# Designing a minibinder for a capsular polysaccharide synthesis protein

The target, a capsular polysaccharide synthesis protein from Alteromonadaceae (possibly a single domain of it): MIPKVIVQFWNTADIPEDVAELMETWKQHNPDFRHLVFDFEQAASFIEVKYGAKIRDLFLSAALPAMQSDIFRVAYCLAKGGFYIDAGTRCKAPLESHMPTDGSLLLMRKWHGGIWNGMIACEANQPELQKIWDKIIHNLKARETQDVWQVTGPKSFNQVVNHSKEGSKIQVVEQKDIAFFDIVSDLKYKANHWSEVQKTQNIFK

The starting binder, 82 residues long: MTKLGEKVYKEELAKANAAADEIAANAPGKSKEEVKSLFLSYMLSMFARIMAQVNEEDYLYIAKVLDHKMEVRMQRALRKLD

Modelled complex:
Amino acid sequence: MIPKVIVQFWNTADIPEDVAELMETWKQHNPDFRHLVFDFEQAASFIEVKYGAKIRDLFLSAALPAMQSDIFRVAYCLAKGGFYIDAGTRCKAPLESHMPTDGSLLLMRKWHGGIWNGMIACEANQPELQKIWDKIIHNLKARETQDVWQVTGPKSFNQVVNHSKEGSKIQVVEQKDIAFFDIVSDLKYKANHWSEVQKTQNIFK
Amino acid sequence: MTKLGEKVYKEELAKANAAADEIAANAPGKSKEEVKSLFLSYMLSMFARIMAQVNEEDYLYIAKVLDHKMEVRMQRALRKLD
Repeated sequence: MIPKVIVQFWNTADIPEDVAELMETWKQHNPDFRHLVFDFEQAASFIEVKYGAKIRDLFLSAALPAMQSDIFRVAYCLAKGGFYIDAGTRCKAPLESHMPTDGSLLLMRKWHGGIWNGMIACEANQPELQKIWDKIIHNLKARETQDVWQVTGPKSFNQVVNHSKEGSKIQVVEQKDIAFFDIVSDLKYKANHWSEVQKTQNIFK
Repeated sequence: MTKLGEKVYKEELAKANAAADEIAANAPGKSKEEVKSLFLSYMLSMFARIMAQVNEEDYLYIAKVLDHKMEVRMQRALRKLD
């Protein structure tokens, strides 16, 4: 079964008030879940323990917070299982009844047809998530592009989902059918979107 | 992204900004559900136009970026109705 853990990421220990209010909604609606929030240093330590120093160094090389979050969420769910959700989301109902019980990787498809990597739920060592992780690690080593979406973002998710066969352990829920949370994109805390930042900043450090 | 993808992105971004401005300007007097419906209807039409013009990889990248930008515009417009 999927562990009853909600995991989120915020790259600094100082969490903006509006984001903290959103994180609280996940606690309020899921009181029997453990709630974990990792910052950059905690994520690096977790990755070193679970994957070794070489993989930790790849994580440390990610310059943008969105890129750091992209790596950590997959690393965490692959190693421990549970329910990862982006910090910019409002919980509206208990999540437990929505989690697969057959070993499937739970993902959401956005209105535009692409897989959203902001929600991941699975058991530890889930085979399809392993494929996604392997693609991300390959991309971090290859460094063939300065595009976050391609290196650590949804591209690897889309590839695995689009090439999955009948009977694969992937459960994709359409965005129109998601009832237990909302994505909150207009936050009081403003950060430039990664697609703008990567135009003028090296994504590797 | 291909040169065609960059051209389509710039054109659709301009159209999306103009559409968001118009929906927001006409939002007073409408319900939140009506405003959400107007944004979603525009976005689905926009995604279809882009899908018809570019390869799948460019489509998914452009659509993800424009989806985010329009969600911000929509949520901002909805907040002003409170």

The site includes a target loop bearing K110, W111 and H112, a surface around D147, W149 and K155, a patch from H193 to Q198, and the stretch from I183 to D186. The binder's helix 3 runs across these regions, while helix 2 rests against W111 and H112. Throughout, residues numbered above 100 belong to the target, and the rest to the binder.

All structures and binding outcomes here come from computation, not experiment. Each mutant is built on and compared with the template, meaning the best design so far.

## The start of helix 3 and the outlying positions

What happens when E56→A is combined with Y61→I? Predicted binding is much weaker, and the template stays. Y61 lies against the target's D147, W149 and W194 and hydrogen-bonds to Q198, whereas the shorter isoleucine reaches only W149. E56 merely grazes N162, a contact alanine gives up. The losses at position 61 are the likelier cause, although the two replacements are not tested apart.

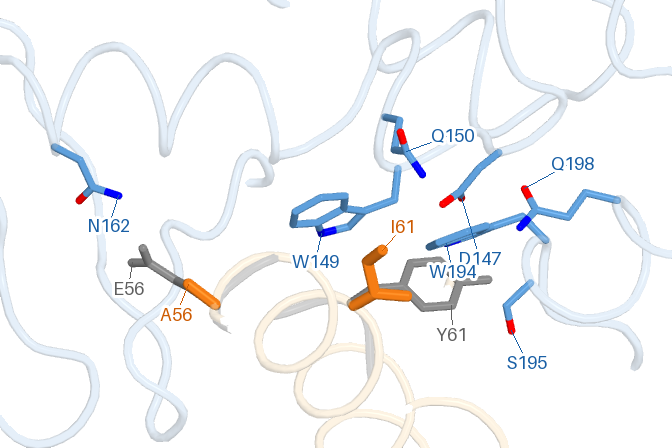
Y61→I and E56→A near target D147, W149, N162, W194 and Q198, with old side chains in gray, new ones in orange and target residues in blue. Only one of the repeated predictions is pictured each time, with dashes for its possible hydrogen bonds; the text follows the consensus of the predictions, so the two can differ.

How does A77→V fare in helix 3? It outperforms in silico and becomes the template. Neither alanine nor valine makes steady contact with the target, but nearby R79 now packs against D186. The larger side chain may adjust how this end of the helix sits, though the contacts give no firm explanation.

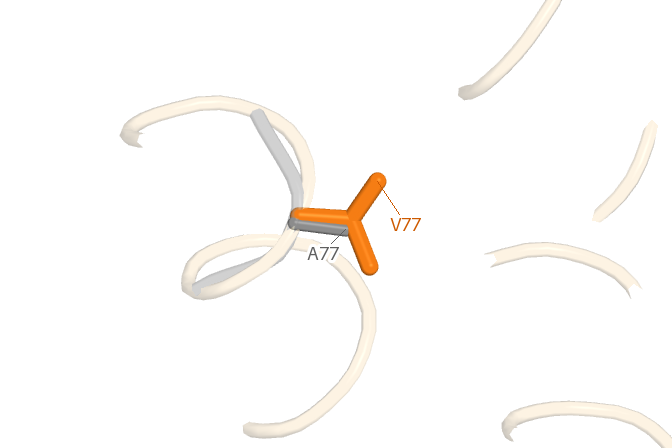
A77→V, with no target residue close enough to be drawn.

What does P28→D do in a binder loop? Predicted binding is reduced, so it is set aside. Position 28 has no lasting target contact in either form. Elsewhere, H68 gains packing against K190 and R79 loses its packing against D186. Removing proline can loosen a loop, but any such effect here is conjecture.

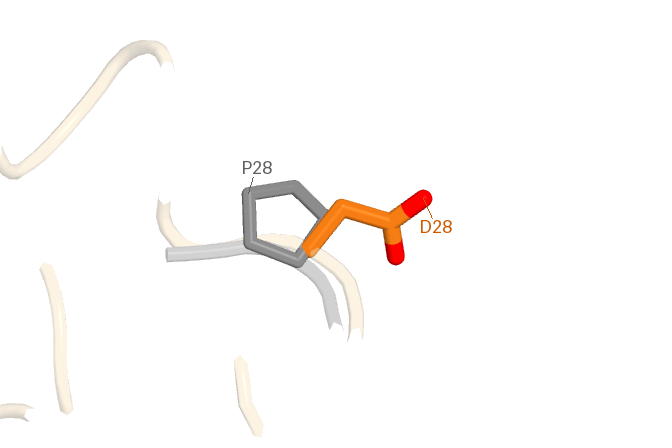
P28→D, with no target residue near enough to show.

And K7→R, in helix 1? Predicted binding is essentially unchanged, and K7 stays. The replacement preserves a positive charge away from the interface. Around target D186, R76 gains a salt bridge and R79 a backbone hydrogen bond, while Q75 and R79 lose packing, with no evident net effect.

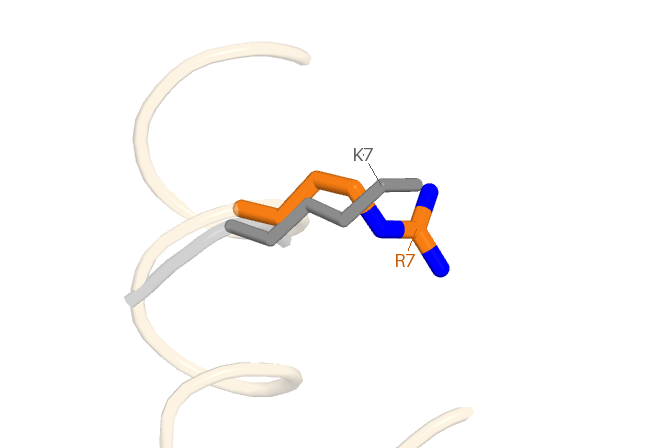
K7→R, with no target residue within drawing range.

## Around target K110, W111 and H112

What follows from pairing P28→D with K64→D? Predicted binding is improved, and both replacements enter the template. K64 packs against W149, P154 and W194. Aspartate instead packs against H112 and W149 and hydrogen-bonds to both, while neighboring V65 gains contact with W194. D28 remains clear of the target.

Because P28→D alone underperforms on the same template, the gain probably comes from D64. A short carboxylate is well suited to accepting hydrogen bonds from the ring NH groups of histidine and tryptophan.

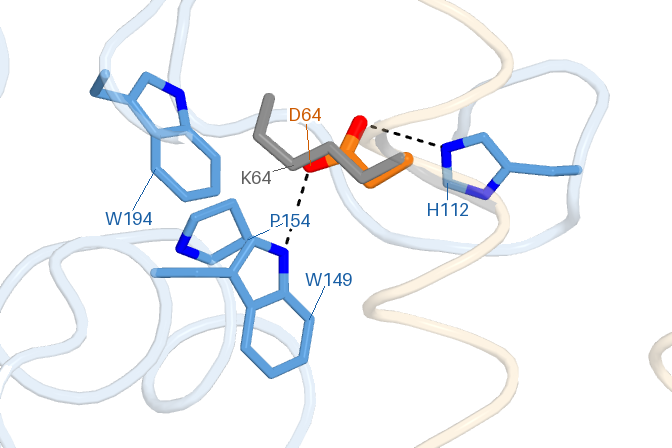
K64→D among target H112, W149, P154 and W194.

How do L40→I and F47→L behave together in helix 2? The pair is disfavored by the calculation and is dropped. L40 touches W111, but isoleucine, which branches closer to the backbone, does not. L47 keeps the contacts of F47 with W111 and H112. D67 gains packing on W111, while Y59 loses packing on H112 and Q75 loses its hold on I183 and V184. Side-chain shape seems to matter even among hydrophobic residues, though either replacement could be responsible.

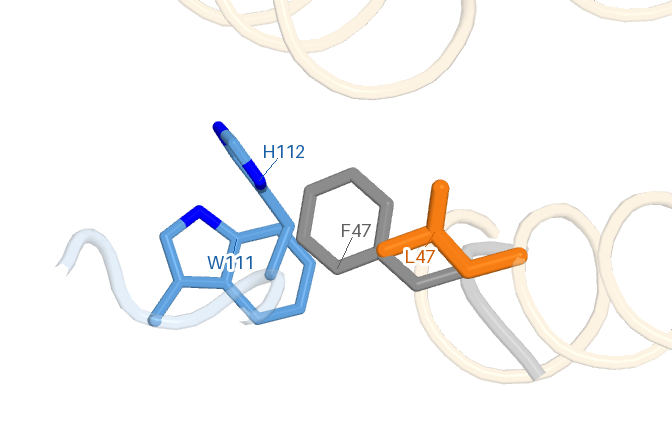
F47→L beside target W111 and H112.

What is the effect of Y9→H with E71→H? Predicted binding holds about level, and the template is retained. Y9 only brushes E196, and H9 makes no steady contact. E71 forms a salt bridge with K110 and a hydrogen bond to S185, whereas histidine just skims S185. Y61 also loses its hydrogen bonds to D147 and Q198. These polar contacts appear dispensable here, perhaps because exposed groups can bond with water instead.

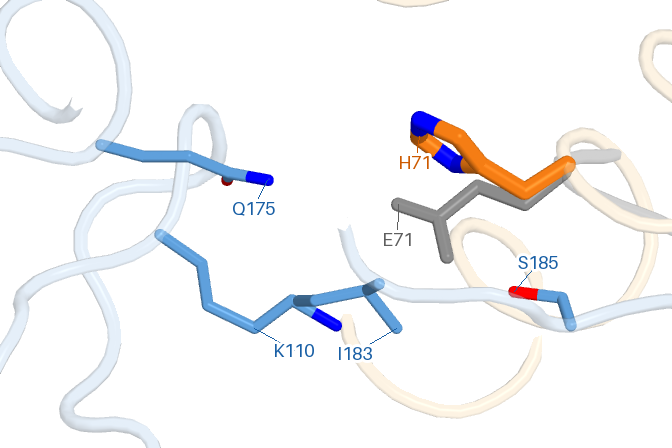
E71→H near target K110, Q175, I183 and S185.

## Target D186 and the H112 loop

What does R79→D do near the end of helix 3? Predicted binding is sharply reduced, so arginine stays. R79 packs against D186 and forms a salt bridge with it, while aspartate puts one negative charge beside another. Q75 also loses its contacts with I183 and V184, and V65 parts from W194. Turning attraction into repulsion plausibly unsettles this end of the interface.

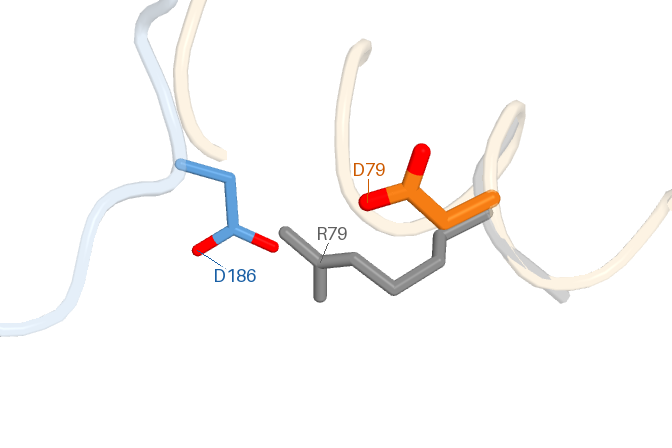
R79→D next to target D186.

How does F47→Q turn out? It underperforms in silico and is not kept. Phenylalanine lies against both W111 and H112, but glutamine touches only H112. The contact between L44 and W111 also disappears, as does the salt bridge from D67 to K110. This single replacement suggests that a polar amide covers the tryptophan less well than a large hydrophobic ring does.

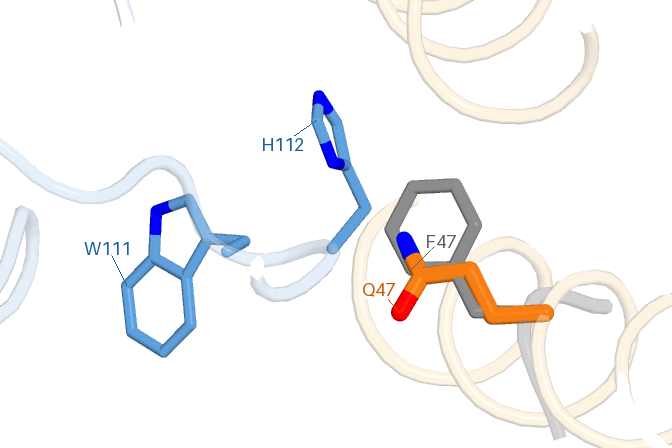
F47→Q facing target W111 and H112.

What comes of Y59→P together with A63→V? The calculation strongly disfavors this mutant, and the template stands. Y59 packs against H112 and hydrogen-bonds to its backbone, and proline does neither. V63 still touches H112, as alanine does. New packing of L60 on G114 and H68 on K190 accompanies lost contacts from E57 to K155, Y61 to D147 and V65 to W194. Proline may distort the helix as well as remove the tyrosine contacts, but crowding by valine cannot be excluded.

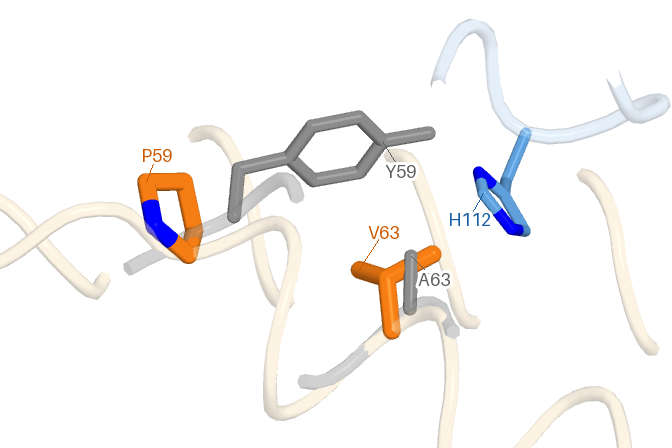
Y59→P and A63→V around target H112.

What about D64→Q combined with D67→Y? Predicted binding is far weaker, and both aspartates are retained. Q64 still packs against H112 and W149 but lacks the hydrogen bonds of D64. Y67 spreads over K110, W111 and H112 and hydrogen-bonds to Q175, yet gives up the salt bridge from D67 to K110. L44 loses W111, and V65 loses W194 and S195. Added bulk apparently cannot stand in for two well-placed carboxylates, although the share of each replacement is unknown.

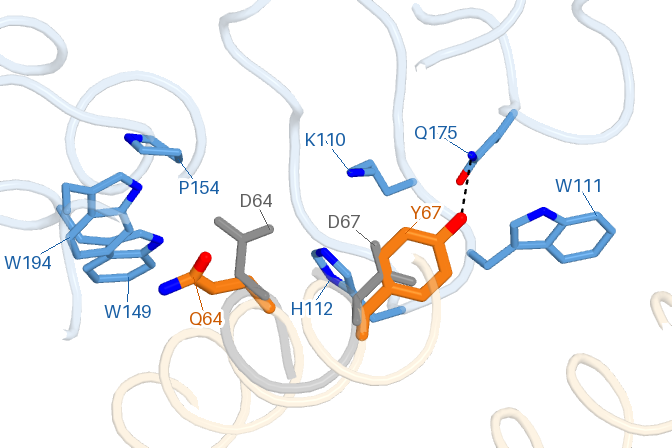
D64→Q and D67→Y near target K110, W111, H112, W149 and Q175.

## Helix 2 and the flanks of helix 3

How does the binder respond to M43→K and M51→K? Predicted binding is stronger, and the double mutant becomes the template. Neither position contacts the target steadily, before or after, but D64 gains a salt bridge with K110. The lysines might suit solvent exposure better than methionine or shift the helices subtly. The effect appears indirect, and neither can be credited alone.

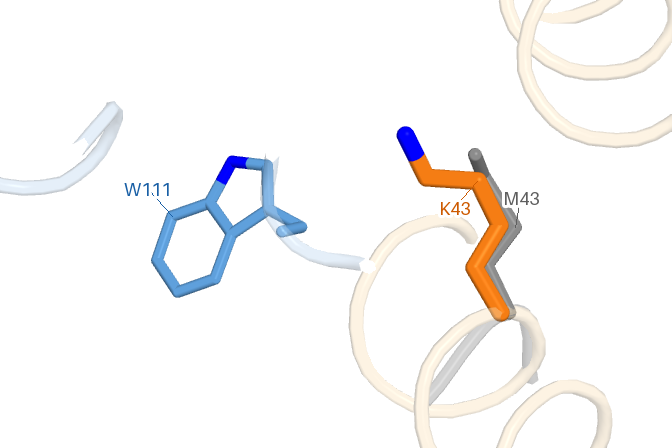
M43→K in the vicinity of target W111.

What happens with K43→M plus E57→D? Predicted binding is about the same, so the template keeps K43 and E57. Position 43 again makes no steady contact. E57 packs against K155 and forms a salt bridge with it, while the shorter aspartate only grazes K155 and W149. E71 gains a hydrogen bond to S185, and the links from Y61 to D147 and D64 to K110 lose their hydrogen bond and salt bridge, respectively. Unless the replacements offset each other, neither K43 nor the lost salt bridges are essential.

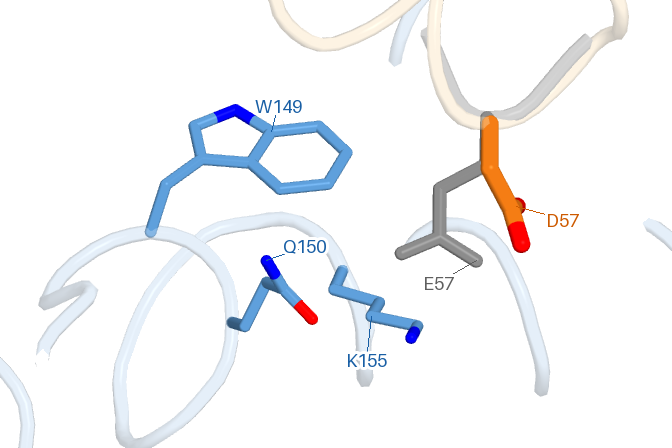
E57→D near target W149, Q150 and K155.

Where do L40→V and Q75→H lead? This mutant underperforms in silico and is discarded. Valine preserves the contact with W111. Q75 hydrogen-bonds to the backbone at I183, S185 and D186, but histidine keeps only the bond to I183 and packs against V184 and D186. R76 loses its packing and salt bridge with D186, and E57 its packing on K155, while R79 gains packing on D186. A flexible amide probably follows this backbone better than a rigid ring, though V40 may contribute to the decline.

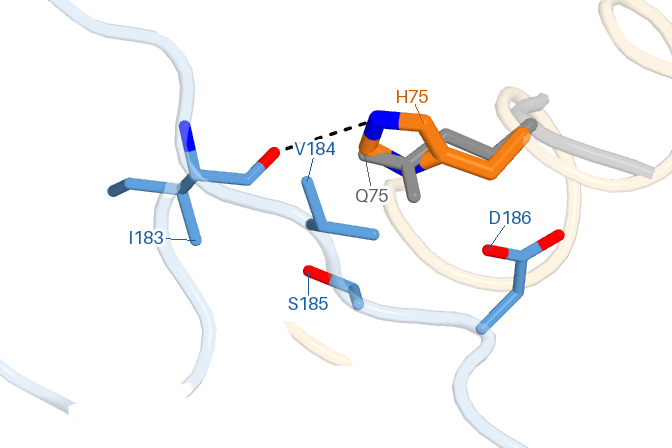
Q75→H along target I183, V184, S185 and D186.

## Helix 3 against target D147, K155 and D186

What results from Y61→K with H68→F? Predicted binding is effectively unchanged, and neither replacement is adopted. Lysine gives up the tyrosine's hydrogen bonds and its contact with W194, but still packs against D147 and W149 and forms a salt bridge with D147. F68 keeps the contact of H68 with H193 and adds S185. Unlike isoleucine at position 61, lysine reaches D147, which may explain why it is tolerated. Compensation by F68 is also possible.

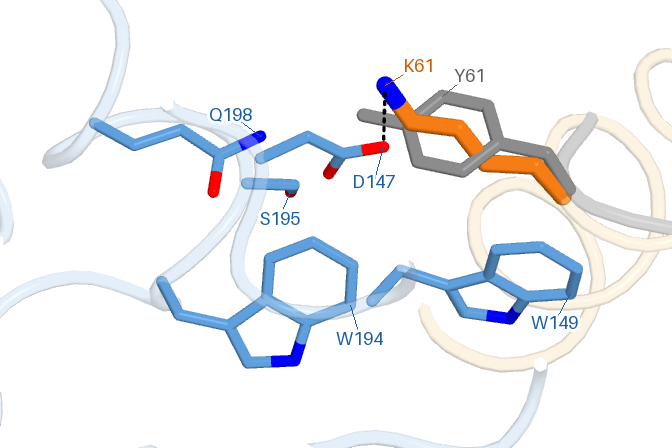
Y61→K among target D147, W149, W194 and Q198.

How does R79→K compare? Predicted binding is much as before, and R79 remains. Lysine keeps both the salt bridge and the backbone hydrogen bond to D186, and adds packing against it. Taken with the aspartate mutant, this suggests that positive charge matters more here than arginine's particular shape.

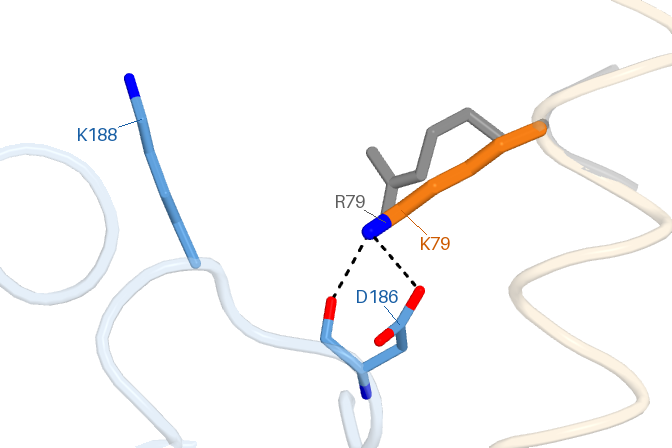
R79→K near target D186 and K188.

What does E57→F do? Predicted binding shows no clear change, so glutamate is kept. Phenylalanine gives up the salt bridge with K155 but packs against W149, Q150 and K155. Its broader surface may make up for the lost charge pair, or that pair may contribute little, as the mutant containing D57 also suggests.

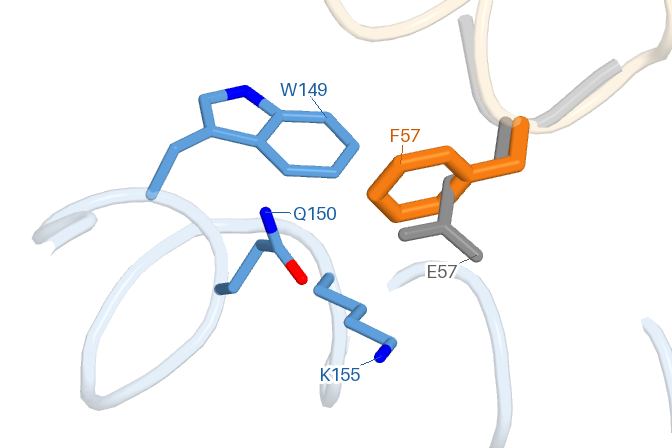
E57→F beside target W149, Q150 and K155.

## What the target wants from a binder

The best design is the template established by M43→K and M51→K, which also carries P28→D, K64→D and A77→V. Its predicted binding is much stronger than that of the starting binder, and its interface is modelled with confidence.

Its sequence: MTKLGEKVYKEELAKANAAADEIAANADGKSKEEVKSLFLSYKLSMFARIKAQVNEEDYLYIADVLDHKMEVRMQRVLRKLD

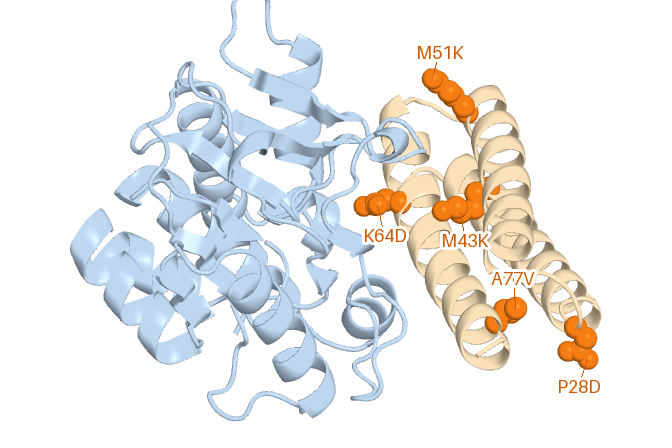
The whole final complex, with the target in pale blue, the binder in pale orange and the side chains that differ from the start as orange spheres.

The predictions favor a helix 3 with short acidic side chains at its center: D64 facing target H112 and W149, and D67 facing K110. Near its end, they favor glutamine at 75 to bond with the backbone from I183 to D186, and arginine or lysine at 79 opposite D186. Toward its start, they support Y59 and a small residue at 63 against H112, with a long side chain at 61 that reaches both D147 and W149. On helix 2, they favor hydrophobic cover for W111 from L40, L44 and especially F47. Several of these preferences rest on paired replacements and are correspondingly less certain.

Positions 7, 9, 57, 68 and 71 appear tolerant of the replacements tried, while V77 and the K43/K51 pair show that residues outside the interface can improve predicted binding. The calculations argue against a negative charge at 79 and a polar amide at 47. They also caution against proline at 59, isoleucine at 61, and exchanging the central aspartates for larger neutral side chains.